Nanobody variants against orotate phosphoribosyltransferase

The target was orotate phosphoribosyltransferase from Flavobacteriia, or possibly one domain of it: MNLESRTVQTQKTPQQLFEFLTQVENYKQLMPDDTKFETHDDDKFLFGLKGMPEIKLGLQESVPFTNVTLGSTSDKLAFTLSCDIEQVANGSQAQLIFNGDFNAMMTMMIKSPIKKFLEQLASGLEKL

The starting nanobody, numbered sequentially along its chain, was: EVQLVESGGGLVQAGGSLRLSCAASGFTFDSYIMGWYRQAPGKQRVVVASIISTGRTEYPDSVKGRFTISRDNAKNTVYLQMNSLKPEDTAVYYCAKLDPFEPGDYEHWGQGTQVTVSS

Predicted starting complex, target first:
């Protein structure tokens, strides 16, 4: 399963956006105010989508100023939330990507909630 | 300890209806996706209904419009209303607790309940 947000723009430069997204505590401000959110070990966080189990992510290998990647903390299923960053005249262009090998059953259940979440995060990036 | 106990299966003629129930315990019911699976002889288990805690449902095309999943969070109970039953619906039906983001720990299911649809 591969889901993408719309592409958004922010006034932050690529370096500023990269540094923002590599500090996991900053993801709280990209989420709705009523979202369960907890950080752990300086590089991990969890959050709760409405009606869904908790999602746990940790900072993974990223490409400075062009890509931030968060990965699942599970040792049995690899999934990632990443942000592609590109310089534009007045800041950065960004797109969020959720990727993972979910079976057909799990894909059917999570596709819509995850797409809504990506669009929420993208809207949050746009307001920076 | 997570426990899921299915009931309501039986023998029914084609075109008939059954209502399955699943009593859940040992976990925070409101925090999980609940689902119904079925397994026909010699086949893999397949999902036939899922429901998130706020009530949104998903169905495969094979049962859409005939099967309805519901949940009662106050009673920790999941239901499957099966209408217009067909012989191909014959299977063992399992209630499941689902966590798509923690595989290996995300699926628990009960012993199942047999549904047999005669032609």
């Amino acid at each position: 399963m591969n889901l993408e947000s719309r592409t958004v723009q922010t006034q932050k430069t690529p370096q500023q956006l990269f540094e923002f997204l590599t500090q996991v505590e900053n993801y709280k401000q990209l989420m709705p105010d009523d979202t369960k959110f907890e950080t752990h070990d300086d590089d991990k966080f969890l959050f709760g989508l409405k009606g869904m189990p908790e999602i746990k992510l940790g900072l993974q290998e990223s490409v400075p100023f062009t890509n931030v990647t968060l990965g699942s903390t599970s040792d049995k299923l690899a999934f990632t939330l990443s942000c592609d960053i590109e310089q534009v005249a007045n800041g950065s262009q960004a797109q969020l990507i959720f990727n993972g090998d979910f079976n057909a059953m799990m894909t059917m259940m999570i596709k819509s909630p995850i797409k809504k979440f990506l669009e929420q995060l993208a809207s949050g990036l746009e307001k920076l | 300890e997570v426990q899921l106990v299915e009931s309501g299966g039986g023998l029914v003629q084609a075109g008939g209806s059954l209502r399955l129930s699943c009593a859940a315990s040992g976990f925070t019911f409101d925090s999980y996706i609940m689902g119904w699976y079925r397994q026909a002889p010699g086949k893999q288990r397949v999902v036939v209904a899922s429901i998130i805690s706020t009530g949104r449902t998903e169905y495969p095309d094979s049962v859409k419009g005939r099967f309805t999943i519901s949940r009662d969070n106050a009673k920790n109970t999941v239901y499957l209303q099966m209408n217009s039953l067909k012989p191909e619906d014959t299977a063992v039906y399992y209630c499941a607790k689902l966590d798509p983001f923690e595989p290996g720990d995300y699926e628990h299911w009960g012993q199942g309940t047999q549904v047999t649809v005669s032609s």

All structures and outcomes described here were computed, and none was confirmed by experiment.

The first variant was p.Arg56Lys + p.Pro100Gly. In the starting binder, Arg56 in CDR2 hydrogen-bonded to the backbone of target Met109 and touched Pro113, while Pro100 in CDR3 rested on target Met106 and Ile110. The calculation strongly disfavored the pair, leaving the start as the incumbent. The variant could not be placed reliably on the target. Glycine may have loosened CDR3, but neither mutation was tested alone.

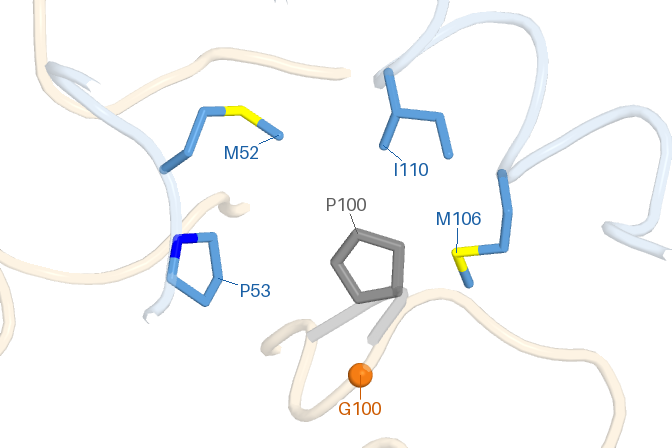
The p.Pro100Gly variant is laid onto the earlier pose, with the old side chain gray, the new residue orange and target Met52, Pro53, Met106 and Ile110 blue. The close-ups each come from a single predicted structure, whose polar contacts are dashed; the text counts only contacts that most of the models share.

The mutation p.Glu58Tyr replaced a CDR2 glutamate that lay against target Met108. Predicted affinity increased greatly, and this variant became the incumbent. Tyr58 reached both Met105 and Met108 on the target, whose helical methionines probably suited an aromatic ring better than a charged carboxylate. Contacts also shifted elsewhere: binder Tyr32 met target Pro53 and binder Glu102 hydrogen-bonded to target Ser74, while binder Thr54 left target Lys50.

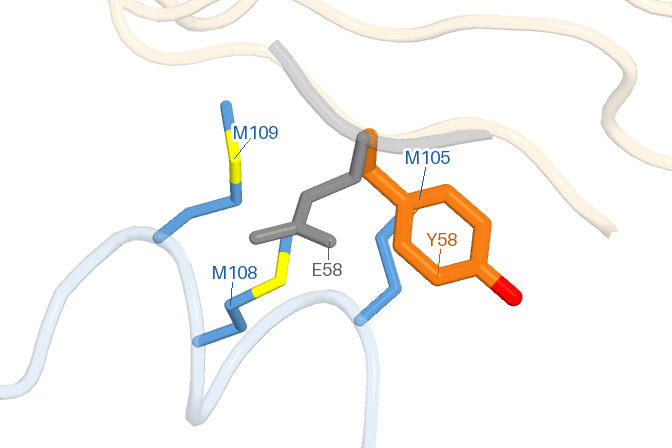
The p.Glu58Tyr site is shown with target Met105, Met108 and Met109, the earlier binder laid onto the new pose.

In p.Asp30Ser + p.Ser53His, the original CDR1 aspartate only grazed target Gly51, whereas the CDR2 serine hydrogen-bonded to that glycine's backbone. The variant scored far below the incumbent. Ser30 remained marginal, and His53 leaned on Gly51 without the hydrogen bond, suggesting that a bulky ring fitted poorly so near the target backbone.

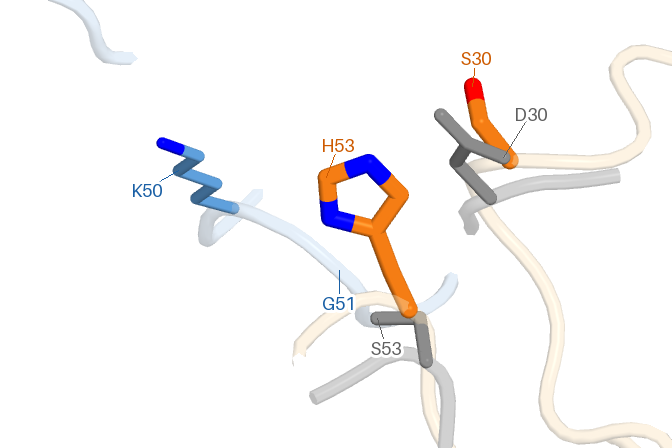
The p.Ser53His and p.Asp30Ser sites are shown with target Lys50 and Gly51.

The pair p.Tyr32Phe + p.Asp105Glu altered a CDR1 tyrosine resting on target Pro53 and a CDR3 aspartate at the fringe of target Lys76. Predicted affinity was essentially unchanged, and the incumbent stayed. Phe32 kept the proline contact and Glu105 found no lasting partner, so the tyrosine hydroxyl appeared dispensable.

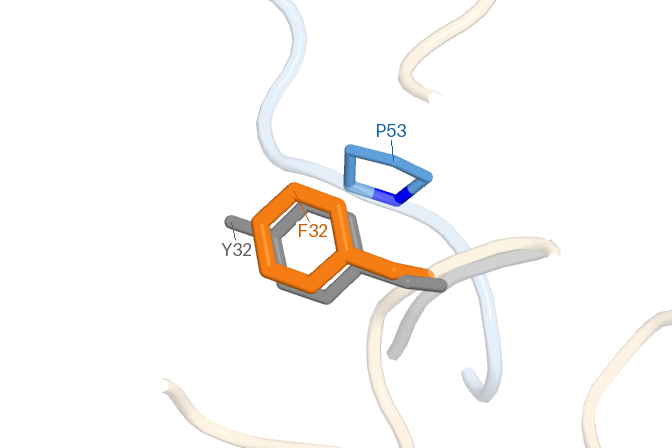
The p.Tyr32Phe site is shown beside target Pro53.

With p.Ser53Gly + p.Asp99Asn, the changes fell on the serine bonded to target Gly51 and a CDR3 aspartate touching target Pro53. This variant was favored by the calculation, and both mutations were carried forward. Gly53 bonded to Gly51 backbone to backbone, and Asn99 still touched Pro53. Binder Thr54 regained target Lys50, binder Pro100 exchanged target Pro53 and Ile110 for Phe102, and the bond to target Ser74 was lost. Glycine may have allowed a closer approach, or a neutral amide may have better suited the nonpolar proline.

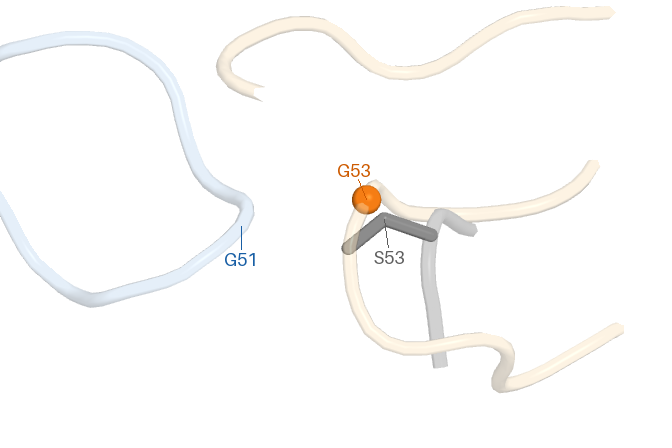
The p.Ser53Gly site is shown beside target Gly51.

The variant p.Tyr32Phe + p.Leu98Tyr changed the tyrosine on target Pro53 and a CDR3 leucine on target Met106. It was expected to be a much weaker binder than the incumbent. Phe32 held its contact, and Tyr98 touched target Met105 as well as Met106. Because p.Tyr32Phe had been tolerated in another pairing, the larger ring at position 98 was the likelier cause.

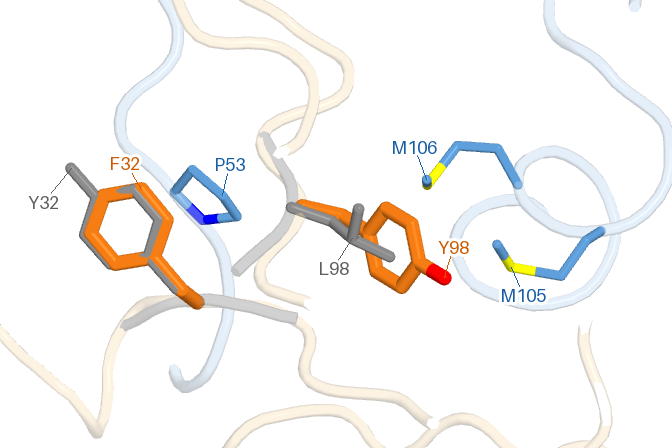
The p.Leu98Tyr and p.Tyr32Phe sites are shown with target Pro53, Met105 and Met106.

Before p.Tyr58Trp + p.Tyr106Asn, binder Tyr58 covered target Met105, Met108 and Met109, and Tyr106 in CDR3 touched target Met106. The variant scored level with the incumbent and was not kept. Trp58 covered the same methionines, Asn106 made no persistent contact, and binder Pro100 returned to its earlier partners. Either both mutations mattered little or their effects cancelled.

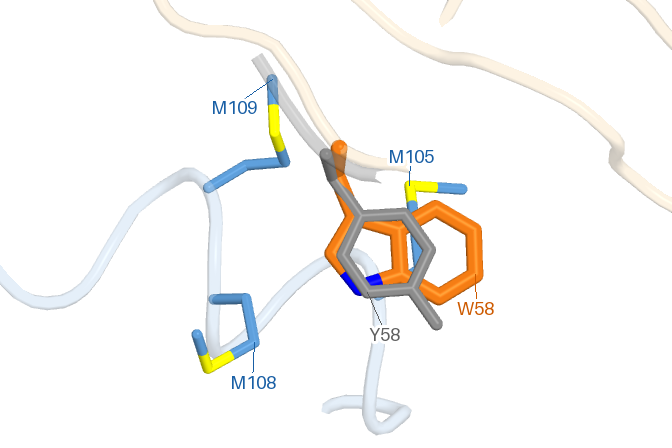
The p.Tyr58Trp site is shown with target Met105, Met108 and Met109.

The single mutation p.Pro100Phe replaced the proline lying against target Phe102 and Met106. Predicted affinity decreased sharply. No dependable binding pose emerged, so the new contacts were unknown. The loop may have needed proline's backbone restraint, its compact size, or both.

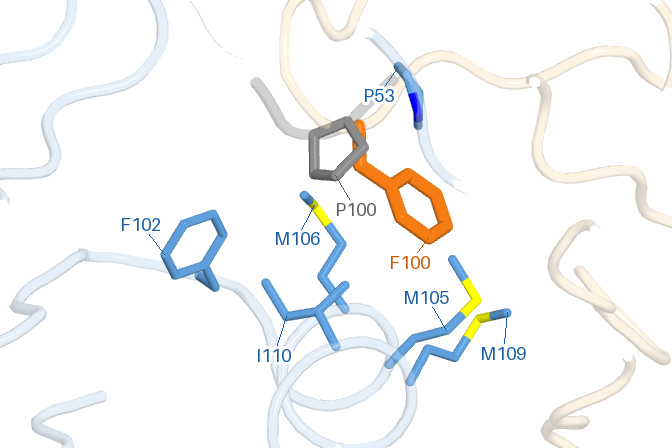
The p.Pro100Phe site is shown among target Pro53, Phe102, Met105, Met106, Met109 and Ile110.

The variant p.Arg56Ser + p.Glu102Asp shortened two side chains. By then, binder Arg56 only skimmed target Met108, Met109 and Ser112, and Glu102 in CDR3 brushed target Lys56 and Ser74. It was expected to be a stronger binder and became the incumbent. Ser56 lightly touched target Met109, Asp102 grazed target Lys56 and Leu77, and binder Tyr32 eased away from target Pro53. These contacts did not explain the gain, although trimming long, poorly engaged side chains may have helped.

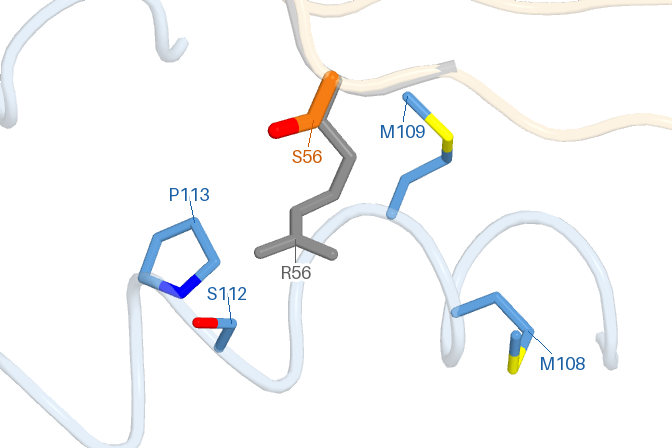
The p.Arg56Ser site is shown with target Met108, Met109, Ser112 and Pro113.

In p.Ser31Tyr + p.Asn99Asp, the CDR1 serine had sat at the edge of target Gly51, Met52 and Pro53, and the asparagine had rested on Pro53. The calculation strongly disfavored the variant. Both new residues kept those contacts and binder Tyr32 regained Pro53, leaving no evident cause. Added bulk at position 31 and restored charge at 99 were both possibilities.

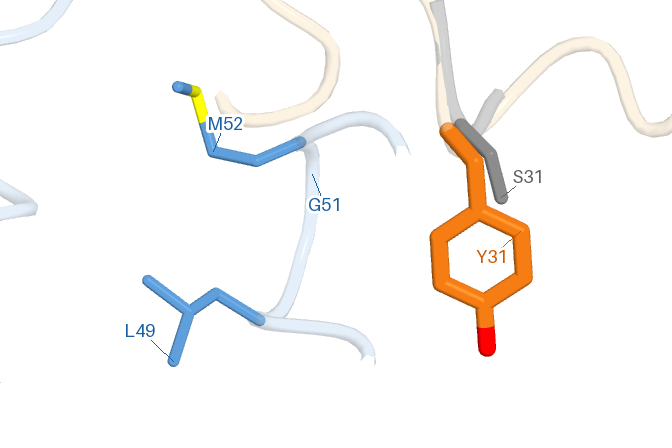
The p.Ser31Tyr site is shown with target Leu49, Gly51 and Met52.

On its own, p.Tyr58Trp enlarged the ring spanning target Met105, Met108 and Met109. Predicted affinity held about steady, and tyrosine was retained. Trp58 touched Met105 and Met108, while both it and binder Ile33 lost Met109. The patch seemed to accept either aromatic residue without rewarding extra size.

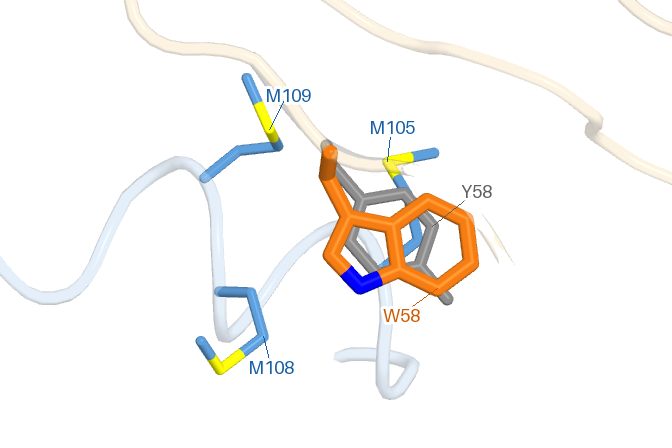
The p.Tyr58Trp site is shown against target Met105, Met108 and Met109.

The pair p.Thr54Tyr + p.Pro100Phe replaced the CDR2 threonine on target Lys50 and the proline on target Phe102 and Met106. It scored far below the incumbent. Tyr54 touched target Lys50 and Gly51, and Phe100 lay on target Met105, Met106 and Met109. Binder Ile33, Leu98 and Phe101 each lost a contact, suggesting that Phe100 displaced its neighbors. That would fit its poor showing alone, though Tyr54 may have contributed.

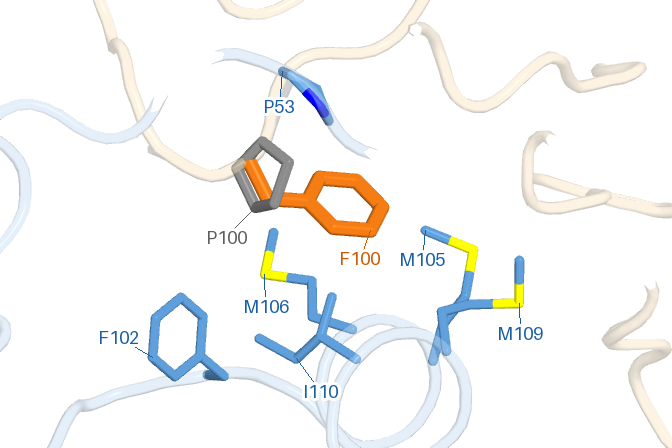
The p.Pro100Phe site is shown with target Pro53, Phe102, Met105, Met106, Met109 and Ile110.

The variant p.Tyr32Val + p.Tyr106Val exchanged two tyrosines that only brushed target Pro53 and Asn103, respectively. A large decrease in predicted affinity followed. Val32 grazed target Gly51 and Val106 had no stable partner, while binder Asp105 gained a hydrogen bond to target Asn103. The contacts did not account for the loss; the branched valines may have altered the loops' shapes.

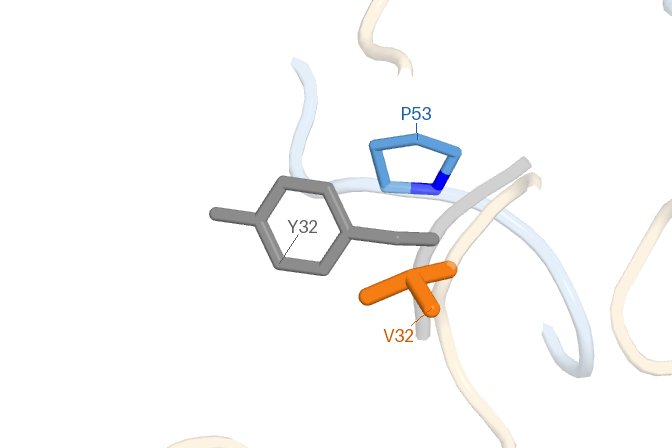
The p.Tyr32Val site is shown beside target Pro53.

In p.Ser31Tyr + p.Phe101Tyr, the serine had skirted target Gly51 through Pro53, while the CDR3 phenylalanine had nestled among target Met52, Pro53, Ile55, Phe79, Phe102 and Ile110. The variant was expected to be a far weaker binder. Tyr31 reached target Lys36, Gly48 and Glu54, and Tyr101 lost target Met52 while adding Glu54 and Ile114. Burying a hydroxyl in this nonpolar pocket may have been costly, but p.Ser31Tyr had also appeared in an earlier disfavored pair.

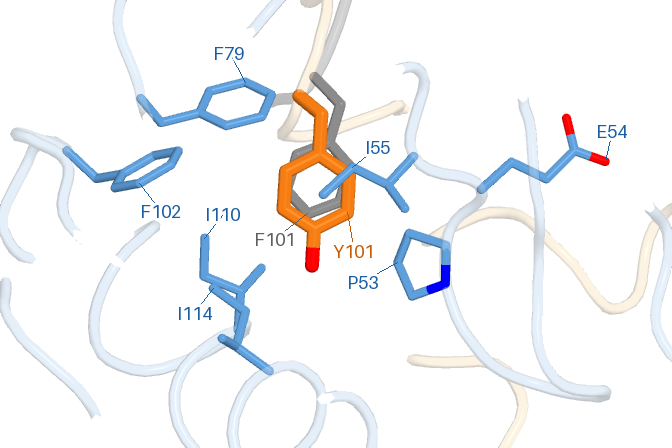
The p.Phe101Tyr site is shown among target Pro53, Glu54, Ile55, Phe79, Phe102, Ile110 and Ile114.

The pair p.Leu98Phe + p.Phe101Met changed the leucine on target Met106 and the same pocket phenylalanine. It was heavily disfavored by the calculation. Phe98 added target Met105, and Met101 kept the pocket contacts except Pro53. A flexible methionine may have filled the pocket less well, and a ring at position 98 again accompanied a large loss.

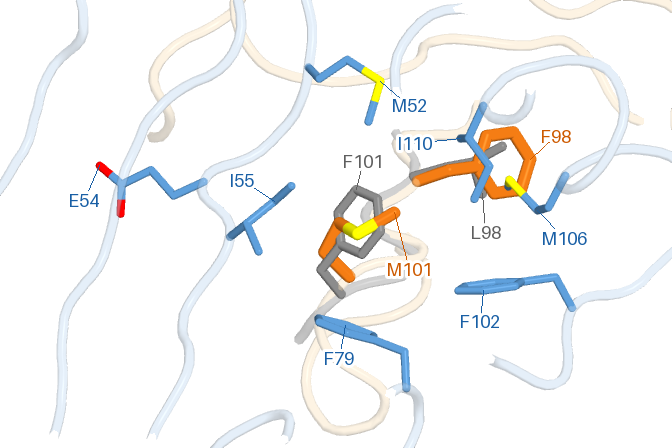
The p.Phe101Met and p.Leu98Phe sites are shown with target Met52, Glu54, Ile55, Phe79, Phe102, Met106 and Ile110.

The mutation p.Pro103Val replaced a CDR3 proline lying along target Ser74, Lys76 and Leu77. The variant scored about the same as the incumbent, which was kept. Val103 retained Lys76 and Leu77, suggesting that another small nonpolar residue could serve against this loop.

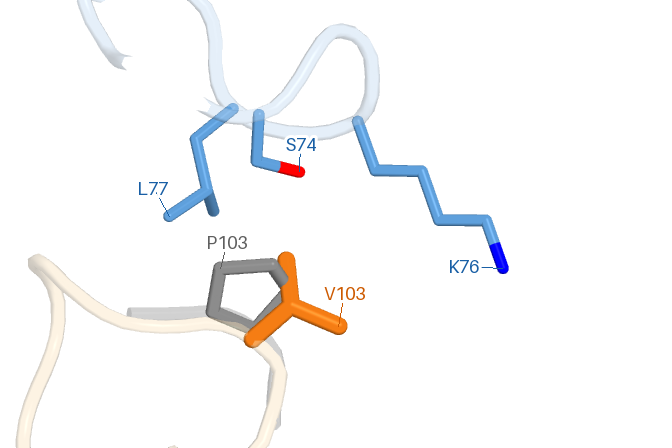
The p.Pro103Val site is shown with target Ser74, Lys76 and Leu77.

The variant p.Asp30Thr + p.Thr54Gln altered the aspartate near target Gly51 and the threonine on target Lys50. Predicted affinity decreased. Thr30 stayed peripheral, Gln54 made no consistent contact, and binder Gly53 lost its backbone bond to Gly51. The longer glutamine may have unsettled CDR2, although position 30 could not be excluded.

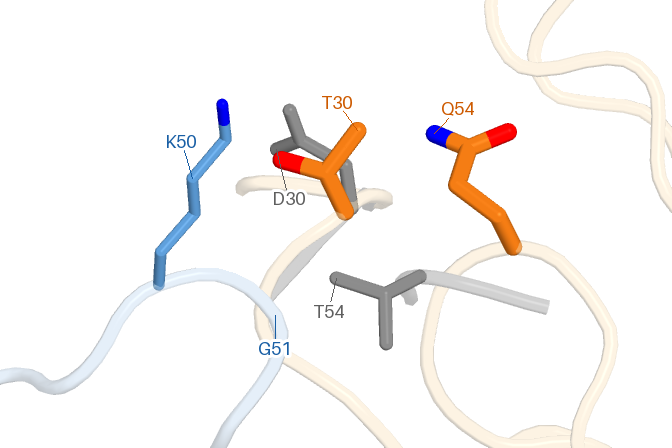
The p.Asp30Thr and p.Thr54Gln sites are shown with target Lys50 and Gly51.

In p.Ile52Leu + p.Gly53Ser, the CDR2 isoleucine had touched target Met109 and the glycine had bonded to target Gly51. The variant scored below the incumbent. Leu52 kept Met109, but Ser53 only grazed Gly51, and binder Ile33 and Thr54 lost target Met109 and Lys50, respectively. Serine had hydrogen-bonded here in an earlier design, so the loss may have reflected a loop shift involving both mutations.

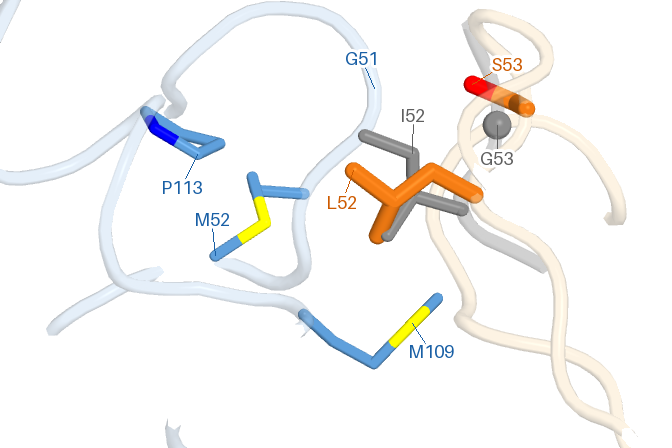
The p.Ile52Leu and p.Gly53Ser sites are shown with target Gly51, Met52, Met109 and Pro113.

The best design overall carried p.Ser53Gly + p.Arg56Ser + p.Glu58Tyr + p.Asp99Asn + p.Glu102Asp. It scored far above the start and had a confidently predicted interface. Its sequence was: EVQLVESGGGLVQAGGSLRLSCAASGFTFDSYIMGWYRQAPGKQRVVVASIIGTGSTYYPDSVKGRFTISRDNAKNTVYLQMNSLKPEDTAVYYCAKLNPFDPGDYEHWGQGTQVTVSS

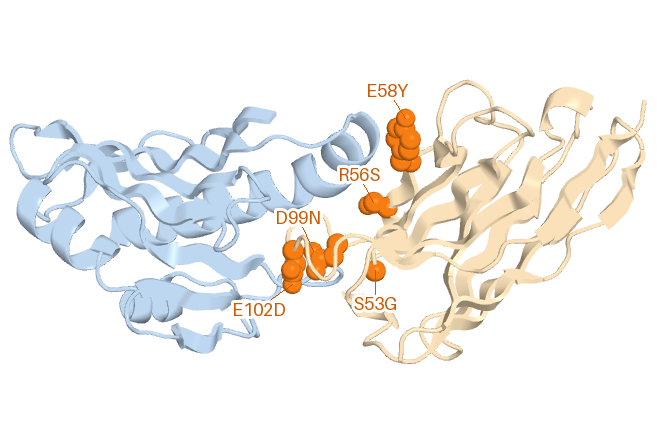
The whole final complex is shown with the target pale blue, the binder pale orange and the side chains that differ from the start as orange spheres.

The predictions favored a binder that covered the target's methionine-rich helix with nonpolar side chains. The clearest preference was for an aromatic residue at binder position 58, where tyrosine and tryptophan scored alike. Binder Ile33, Ser50 and Ile52 surrounded target Met109, framework Val47 met target Met105, and binder Leu98 and Pro100 lay on target Met106. Alongside them, binder Phe101 filled the pocket lined by target Ile55, Phe79, Phe102 and Ile110.

At the target loop from Lys50 to Pro53, the favored arrangement had binder Gly53 making a backbone hydrogen bond, with Thr54 beside it and a neutral Asn99. Shorter side chains at binder positions 56 and 102 were also favored. These preferences all came from paired mutations. Position 103 accepted either proline or valine.

The predictions argued against phenylalanine at binder position 100 and, less certainly because they came in pairs, against glycine there, rings at 31, 53 or 98, replacement of Phe101, and valines at both 32 and 106. Larger side chains often touched more of the target in variants that scored lower, so added contact alone was a poor guide to predicted affinity.